# Side-chain replacements in a minibinder against a Pseudomonadota N-acetyltransferase domain

The starting design was an 87-residue helical minibinder set against an N-acetyltransferase domain-containing protein from Pseudomonadota. All structures and binding effects here came from computation, not measurement.

Target sequence: METRIRLATQDDIEAIFAIRTAVAQNHLSREQLSALGITADAIAERMGESPCVWLAQVDGVPVAFAMVDLDTGEVFALFVLPAHENLGLGRQLLAVAETALFERHDTLFLITGGRAHIRANGFYQRQGWSKVNTVDGDDVRYEKRKVH

Starting binder: MTKEEIVREALEILEKYKNDKEKLREYAKEYKLGEGEENSFLRRAVGHLELFADINLVIELLKDIKDSEEKINKVLELFDKLRKGMI

The two are predicted to dock like this:
Amino acid sequence: METRIRLATQDDIEAIFAIRTAVAQNHLSREQLSALGITADAIAERMGESPCVWLAQVDGVPVAFAMVDLDTGEVFALFVLPAHENLGLGRQLLAVAETALFERHDTLFLITGGRAHIRANGFYQRQGWSKVNTVDGDDVRYEKRKVH
Amino acid sequence: MTKEEIVREALEILEKYKNDKEKLREYAKEYKLGEGEENSFLRRAVGHLELFADINLVIELLKDIKDSEEKINKVLELFDKLRKGMI
Repeated sequence: METRIRLATQDDIEAIFAIRTAVAQNHLSREQLSALGITADAIAERMGESPCVWLAQVDGVPVAFAMVDLDTGEVFALFVLPAHENLGLGRQLLAVAETALFERHDTLFLITGGRAHIRANGFYQRQGWSKVNTVDGDDVRYEKRKVH
Repeated sequence: MTKEEIVREALEILEKYKNDKEKLREYAKEYKLGEGEENSFLRRAVGHLELFADINLVIELLKDIKDSEEKINKVLELFDKLRKGMI
């Protein structure tokens, strides 16, 4: 079994949508994404502006991705297909995203949903992120500072 | 602010600056559309769409829902799932 993390290109956009729409928790169909204005063309435009998406592959098959906002320092998306959880892909993708964001920001942030014992099962804290507040009820904001 | 007022404010900003990505990013970066109030996640969800979505489609969506709390709430269910895009 061979795993690989790499920068996504515009040729990977269909795989990114396939991963996003295949997760059951907080599922969105491609039609629902389009209704919010999130289309292949919009993602292609964003990717053409900056390197903002990484893929994880298992035996050449994309099974996870991370997306960042380089302007604000946010980790915007981090999805792993359920069948490939527990391979460390989420950790590896987060590390690559952090490296890219720390080139521009001293403090990174992310907002994740759900209660801590369901979503933030220590995962972000084990990667050195700190919970800084609760937002919008159940959601939590995590921050990570650059180590000098 | 009410949900309708937030959506109308966001729509005005998007229409004014739809061809000025730097200005839109400035607003999103400062969380102006998503700053902390009772409806802060609506503001933040709209701010995320400004950064990652087709602005013209977002404008049409906001126009469709701006006068109806019921329609806004239906779209908020989608925003909620979108912004919970983490493990």

Binder helix 3 laid H48 and F52 against target F76, with H48 also hydrogen bonding to target E74. Binder L49, L78 and L82 covered a hydrophobic patch formed by target L28, L36 and I38. On helix 2, binder K21 and R25 formed salt bridges with acidic target residues, including E49.

## 1. K32I

Once K32I was in the sequence, predicted affinity was higher. On binder helix 2, lysine had found no stable partner, whereas isoleucine rested against target F109. Covering that aromatic ring with a nonpolar side chain probably helped, even though the binder's tail lost contact with target L110 and a backbone hydrogen bond to target L78. This candidate became the incumbent, the best design so far.

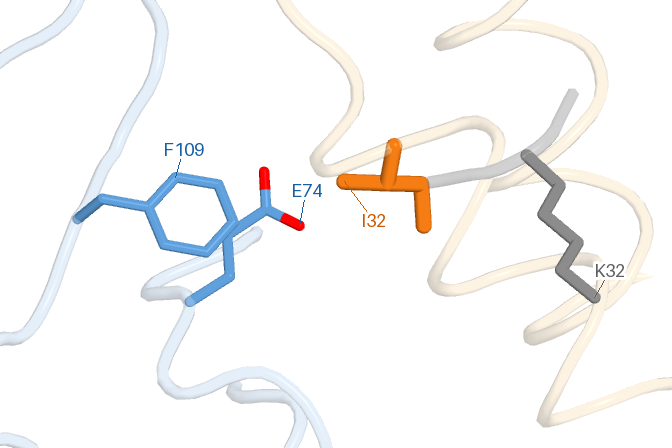
K32I beside target E74 and F109, with the old binder laid onto the new pose (old side chain gray, new one orange, target residues blue). Each close-up shows one of several predicted models, with close polar atoms joined by dashes; the description keeps to bonds found in a majority of the models.

## 2. L33F/L82F

Carrying L33F/L82F, the binder was predicted to bind much like the incumbent. Binder F33 kept the contact with target F109 and added T72 and R141. On helix 5, binder F82 retained target L28, I38 and F76 while also reaching target L33 and L36. Both rings seemed to fit, but together they brought no net benefit, so the leucines stayed.

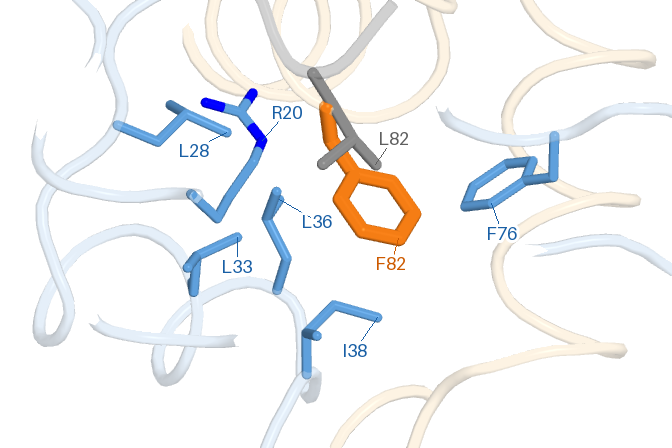
L82F among target R20, L28, L33, L36, I38 and F76.

## 3. I32E

As a variant of the incumbent, I32E was a weaker binder in the prediction. Glutamate still lay against target F109 and even formed a salt bridge with target R141, but neighboring binder L33 lost its hold on F109. The ion pair may not have repaid the cost of putting a charge against a nonpolar surface. Isoleucine was retained.

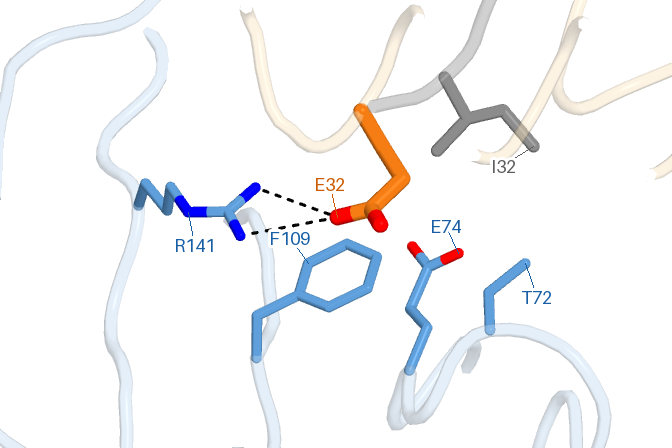
I32E with target T72, E74, F109 and R141.

## 4. V58T

In this model, V58T appeared to leave the binder worse at binding the target. Either side chain on helix 4 only grazed target L36, though binder L82 lost contact with target F76. Threonine has valine's shape with a hydroxyl in place of a methyl, so the added polarity may have disturbed the binder's own packing. Valine stayed.

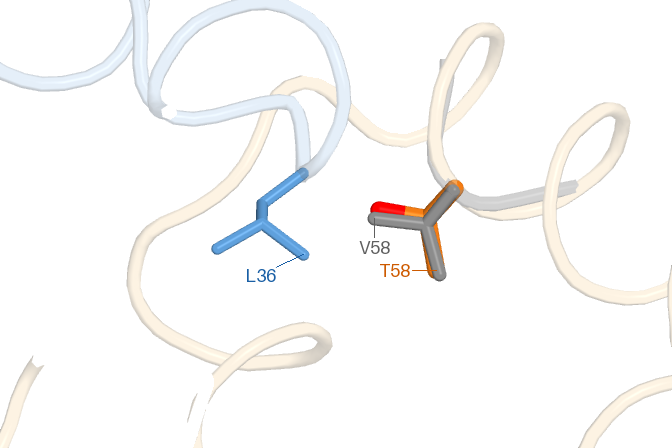
V58T near target L36.

## 5. F41M

By the calculation, F41M appeared to be neutral. Methionine on binder helix 3 preserved the backbone hydrogen bond to target D136 and the contact with target D139, and also leaned on D136. A flexible hydrophobic chain could apparently stand in for the ring, but the incumbent was unchanged.

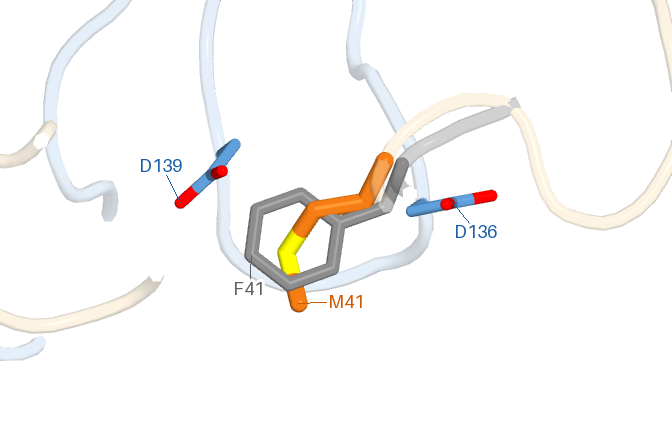
F41M beside target D136 and D139.

## 6. F41N

So, F41N versus the incumbent: the variant was predicted to bind far more weakly. It gave no reliable pose from which to read contacts and was dropped. Since phenylalanine and methionine both served here, the position probably needed hydrophobic bulk, perhaps to support the binder's fold, which a short polar asparagine could not supply.

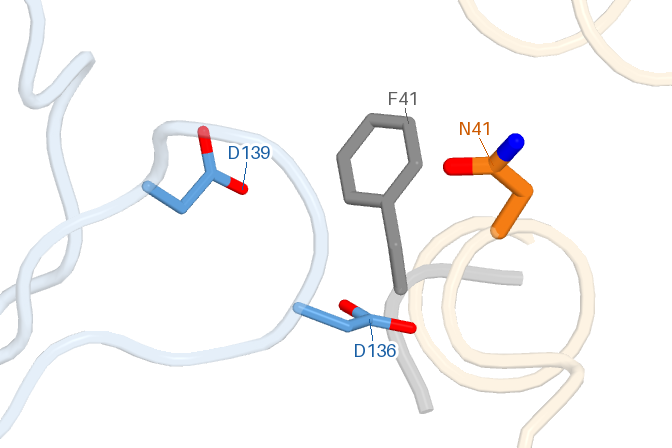
F41N laid onto the earlier design's pose, with target D136 and D139.

## 7. H48M

With H48M in place, computed affinity was lower. Histidine on binder helix 3 had both touched target F76 and hydrogen bonded to target E74, while methionine kept only the F76 contact. Its side chain cannot donate a hydrogen bond, so it likely left that carboxylate short of a partner. Histidine was kept.

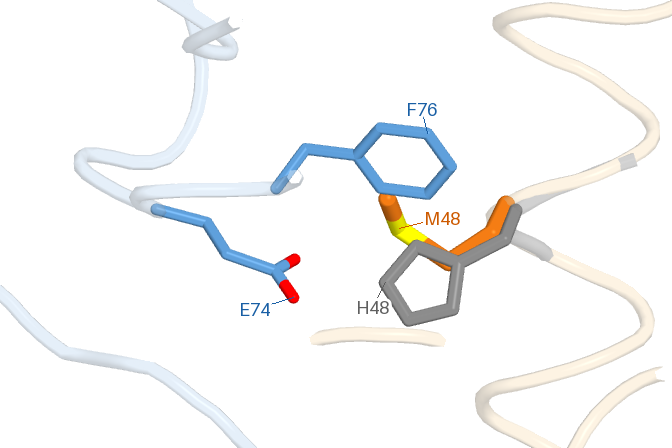
H48M with target E74 and F76.

## 8. R83K

Carrying R83K, the binder was expected to bind about as well as the incumbent. Arginine on helix 5 had rested on target I111 and paired with target D139. Lysine instead formed a salt bridge with target E74 and a hydrogen bond to the backbone of target F76. One acidic partner seemed about as useful as the other, and arginine remained.

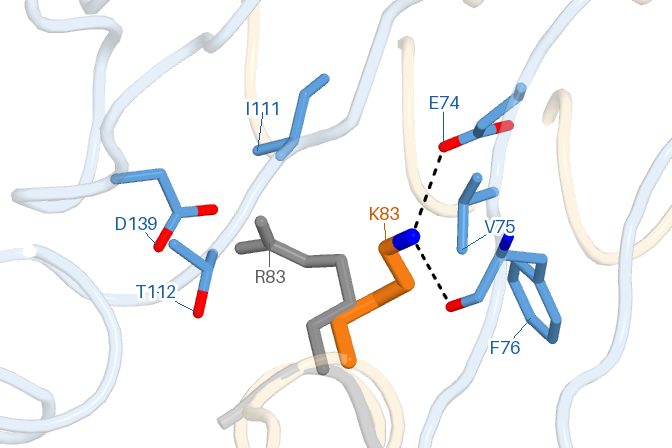
R83K among target E74, V75, F76, I111, T112 and D139.

## 9. L82W

The L82W variant of the incumbent was a far weaker binder in the model. Leucine had nestled among target L28, I38 and F76, but with tryptophan the binder could not be placed with confidence. Phenylalanine had been tolerated alongside L33F, which suggested that the larger indole exceeded the available room. The replacement was discarded.

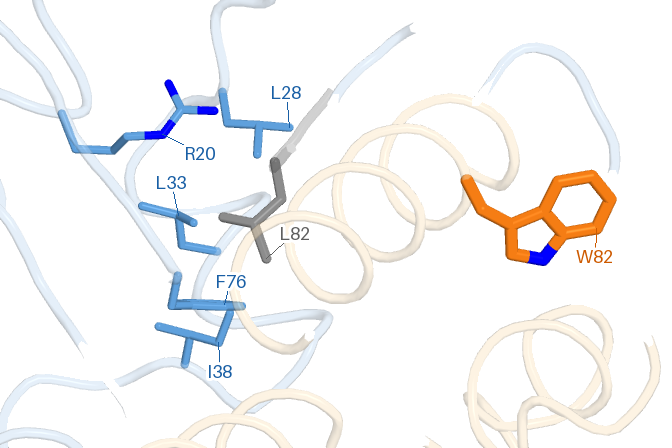
L82W laid onto the earlier design's pose, with target R20, L28, L33, I38 and F76.

## 10. E50I/L51T

In this model, E50I/L51T appeared to make the binder better at binding the target. Neither helix 3 position changed its own contacts: 50 had no consistent partner, and 51 only brushed target R46 and D69. Elsewhere, binder I32 and L33 gained contact with target T72, and binder A53 with target I38. The pair may have adjusted how the helices sat, though neither replacement could be credited alone. Both entered the incumbent.

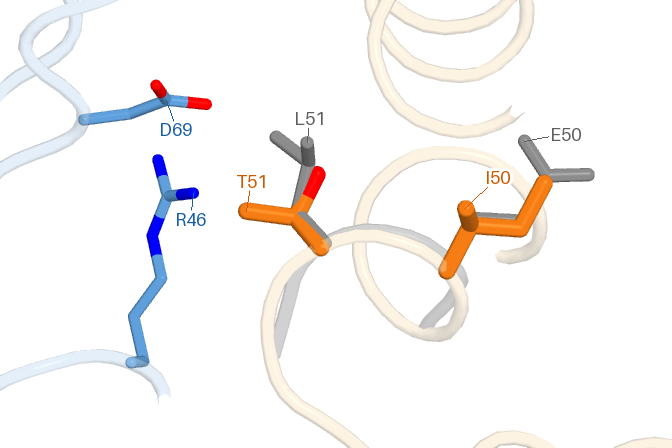
E50I/L51T with target R46 and D69.

## 11. F52M

According to the prediction, F52M had little effect on binding. The ring on binder helix 3 had lain against target R46, M67 and F76. Methionine kept F76 and traded the others for target I38, while binder T51 picked up R46 and helix 2 shed some contacts. This hydrophobic site seemed to accept either shape, and phenylalanine stayed.

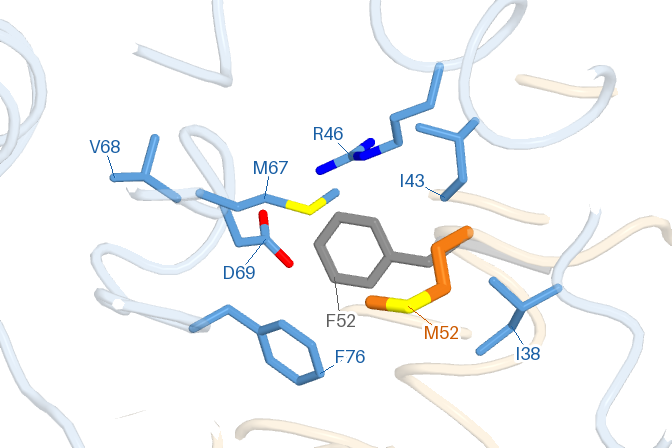
F52M among target I38, I43, R46, M67, V68, D69 and F76.

## 12. H48Q

Set side by side, H48Q and the incumbent were predicted to bind about the same. Glutamine preserved both the hydrogen bond to target E74 and the contact with target F76. Its amide can donate a hydrogen bond as histidine's ring can, so the contrast with methionine pointed to that bond as the useful feature. Histidine remained.

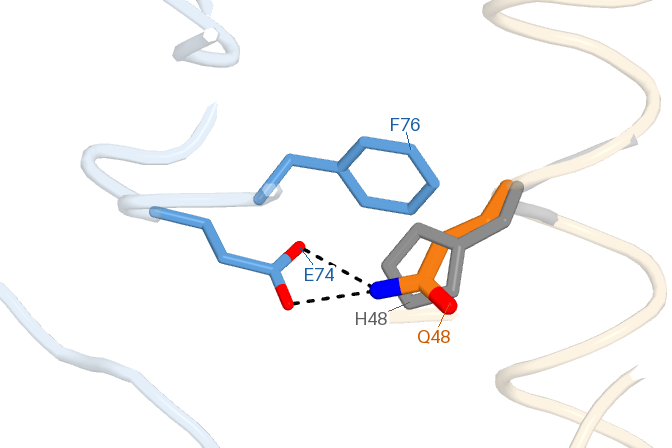
H48Q beside target E74 and F76.

## 13. D80Y

Once D80Y was introduced, modelled affinity was essentially unchanged. Aspartate on binder helix 5 had sat near target D139, another negative charge. Tyrosine removed that pairing but made only glancing contact with D139. Any repulsion had probably been mild, and the replacement was not carried forward.

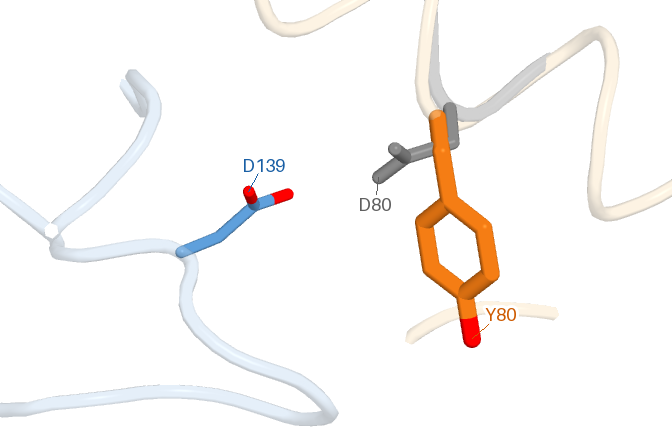
D80Y near target D139.

## 14. M86Y

With M86Y, the binder matched the incumbent in predicted binding. Methionine in the binder's tail had touched target Q25, N26 and F79. Tyrosine instead hydrogen bonded to the backbone of target V75 and F76 and lay against target A77, L78, T112 and Y124. The tail seemed able to adopt different arrangements of similar value, and methionine stayed.

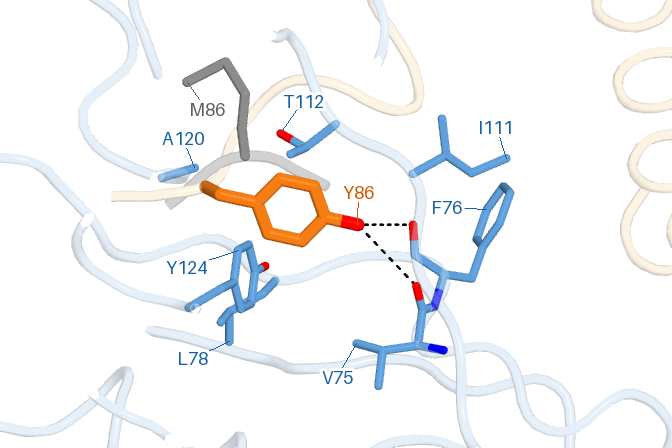
M86Y among target V75, F76, L78, I111, T112, A120 and Y124.

## 15. T51I

As a variant of the incumbent, T51I was computed to be an about equally effective binder. Isoleucine settled against target R46, which threonine had only skimmed, while binder I32 lost contact with target T72. The threonine hydroxyl therefore seemed dispensable, but with no gain the incumbent stood.

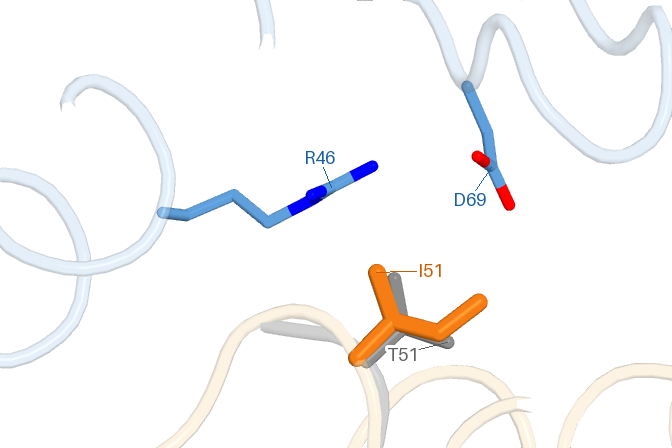
T51I with target R46 and D69.

## 16. F79Y

In the model, F79Y appeared to improve the binder's hold on the target. Both rings on helix 5 made only marginal contact with target L36, and the variant lost the contacts of binder I32 with target F109 and binder I87 with target G90. The contacts did not explain the gain. Tyrosine was carried into the incumbent.

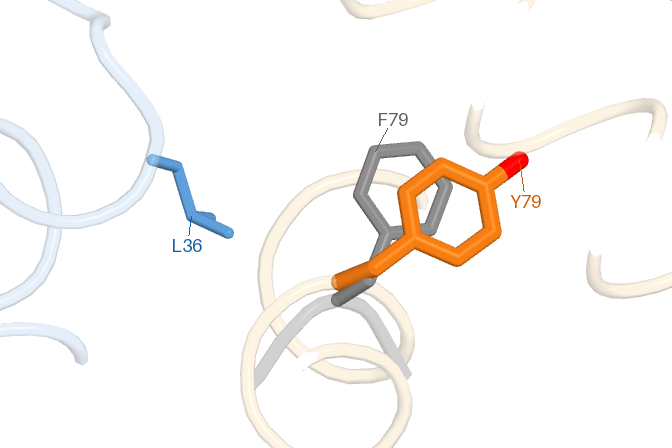
F79Y near target L36.

## 17. R44K

By the calculation, R44K appeared to be neutral for binding. Lysine on helix 3 still leaned on target I111 but gave up arginine's salt bridge with target D136, while binder R83 also came against I111. Either that bridge contributed little or the new packing offset its loss. Arginine was retained.

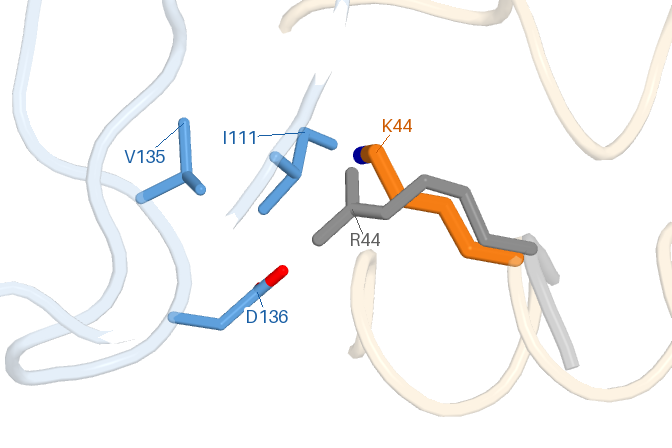
R44K with target I111, V135 and D136.

## 18. R25Y/D54V

So, R25Y/D54V against the incumbent: predicted binding was far weaker, and no trustworthy pose emerged. Binder R25 had formed a salt bridge with target E49, despite lying near the positive target R46, and binder D54 had made a backbone hydrogen bond to target G37. Tyrosine could not keep the bridge, and branched valine may have distorted the loop, but their effects could not be separated. Neither was kept.

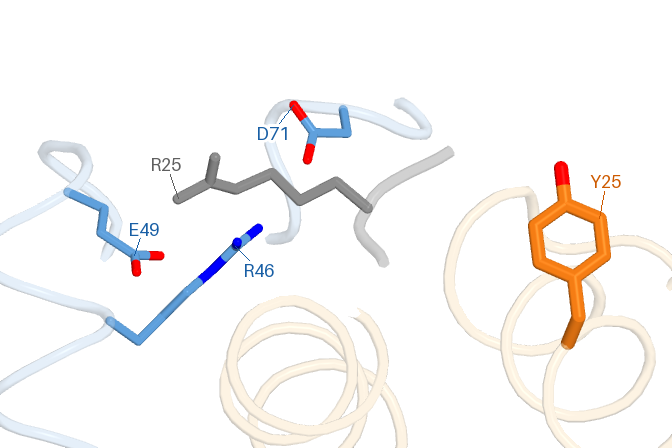
R25Y, with the variant laid onto the earlier design's pose, beside target R46, E49 and D71.

## The best design and what this target wants

The best design carried K32I/E50I/L51T/F79Y. It ranked far above the start in predicted binding, and its interface was modelled with confidence.

Final binder: MTKEEIVREALEILEKYKNDKEKLREYAKEYILGEGEENSFLRRAVGHLITFADINLVIELLKDIKDSEEKINKVLELYDKLRKGMI

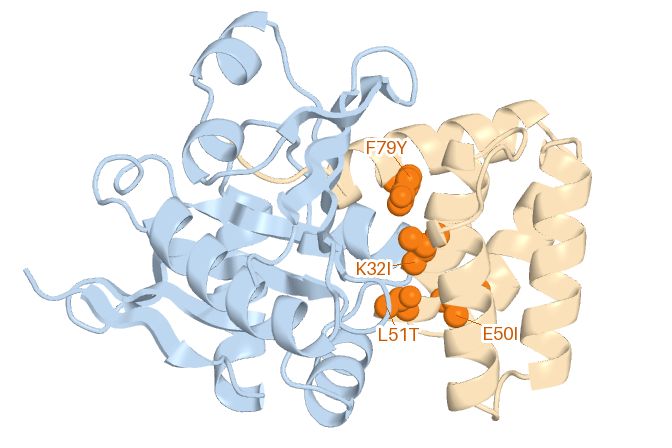
The whole final complex, with the target pale blue, the binder pale orange and the side chains that differ from the start as orange spheres.

The predictions favored a hydrophobic center, with binder L49, F52, L78 and L82 covering target L28, L36, I38 and F76. Position 52 accepted methionine, and 82 accepted phenylalanine in the company of L33F. Beside that center, binder position 48 did best with a hydrogen bond donor for target E74, either histidine or glutamine. Isoleucine was preferred to lysine or glutamate at binder position 32, near target T72 and F109, and position 41 called for a sizable nonpolar side chain. Binder Y79 and the I50/T51 pair were also favored despite little direct contact.

The predictions argued against tryptophan at binder position 82, asparagine at 41 and R25Y/D54V most strongly, and also against methionine at 48 and threonine at 58. Binder positions 44, 80, 83 and 86 tolerated the replacements tried without benefiting. Added contacts alone were a poor guide to predicted binding, and matching each site's polarity and available room appeared to matter more.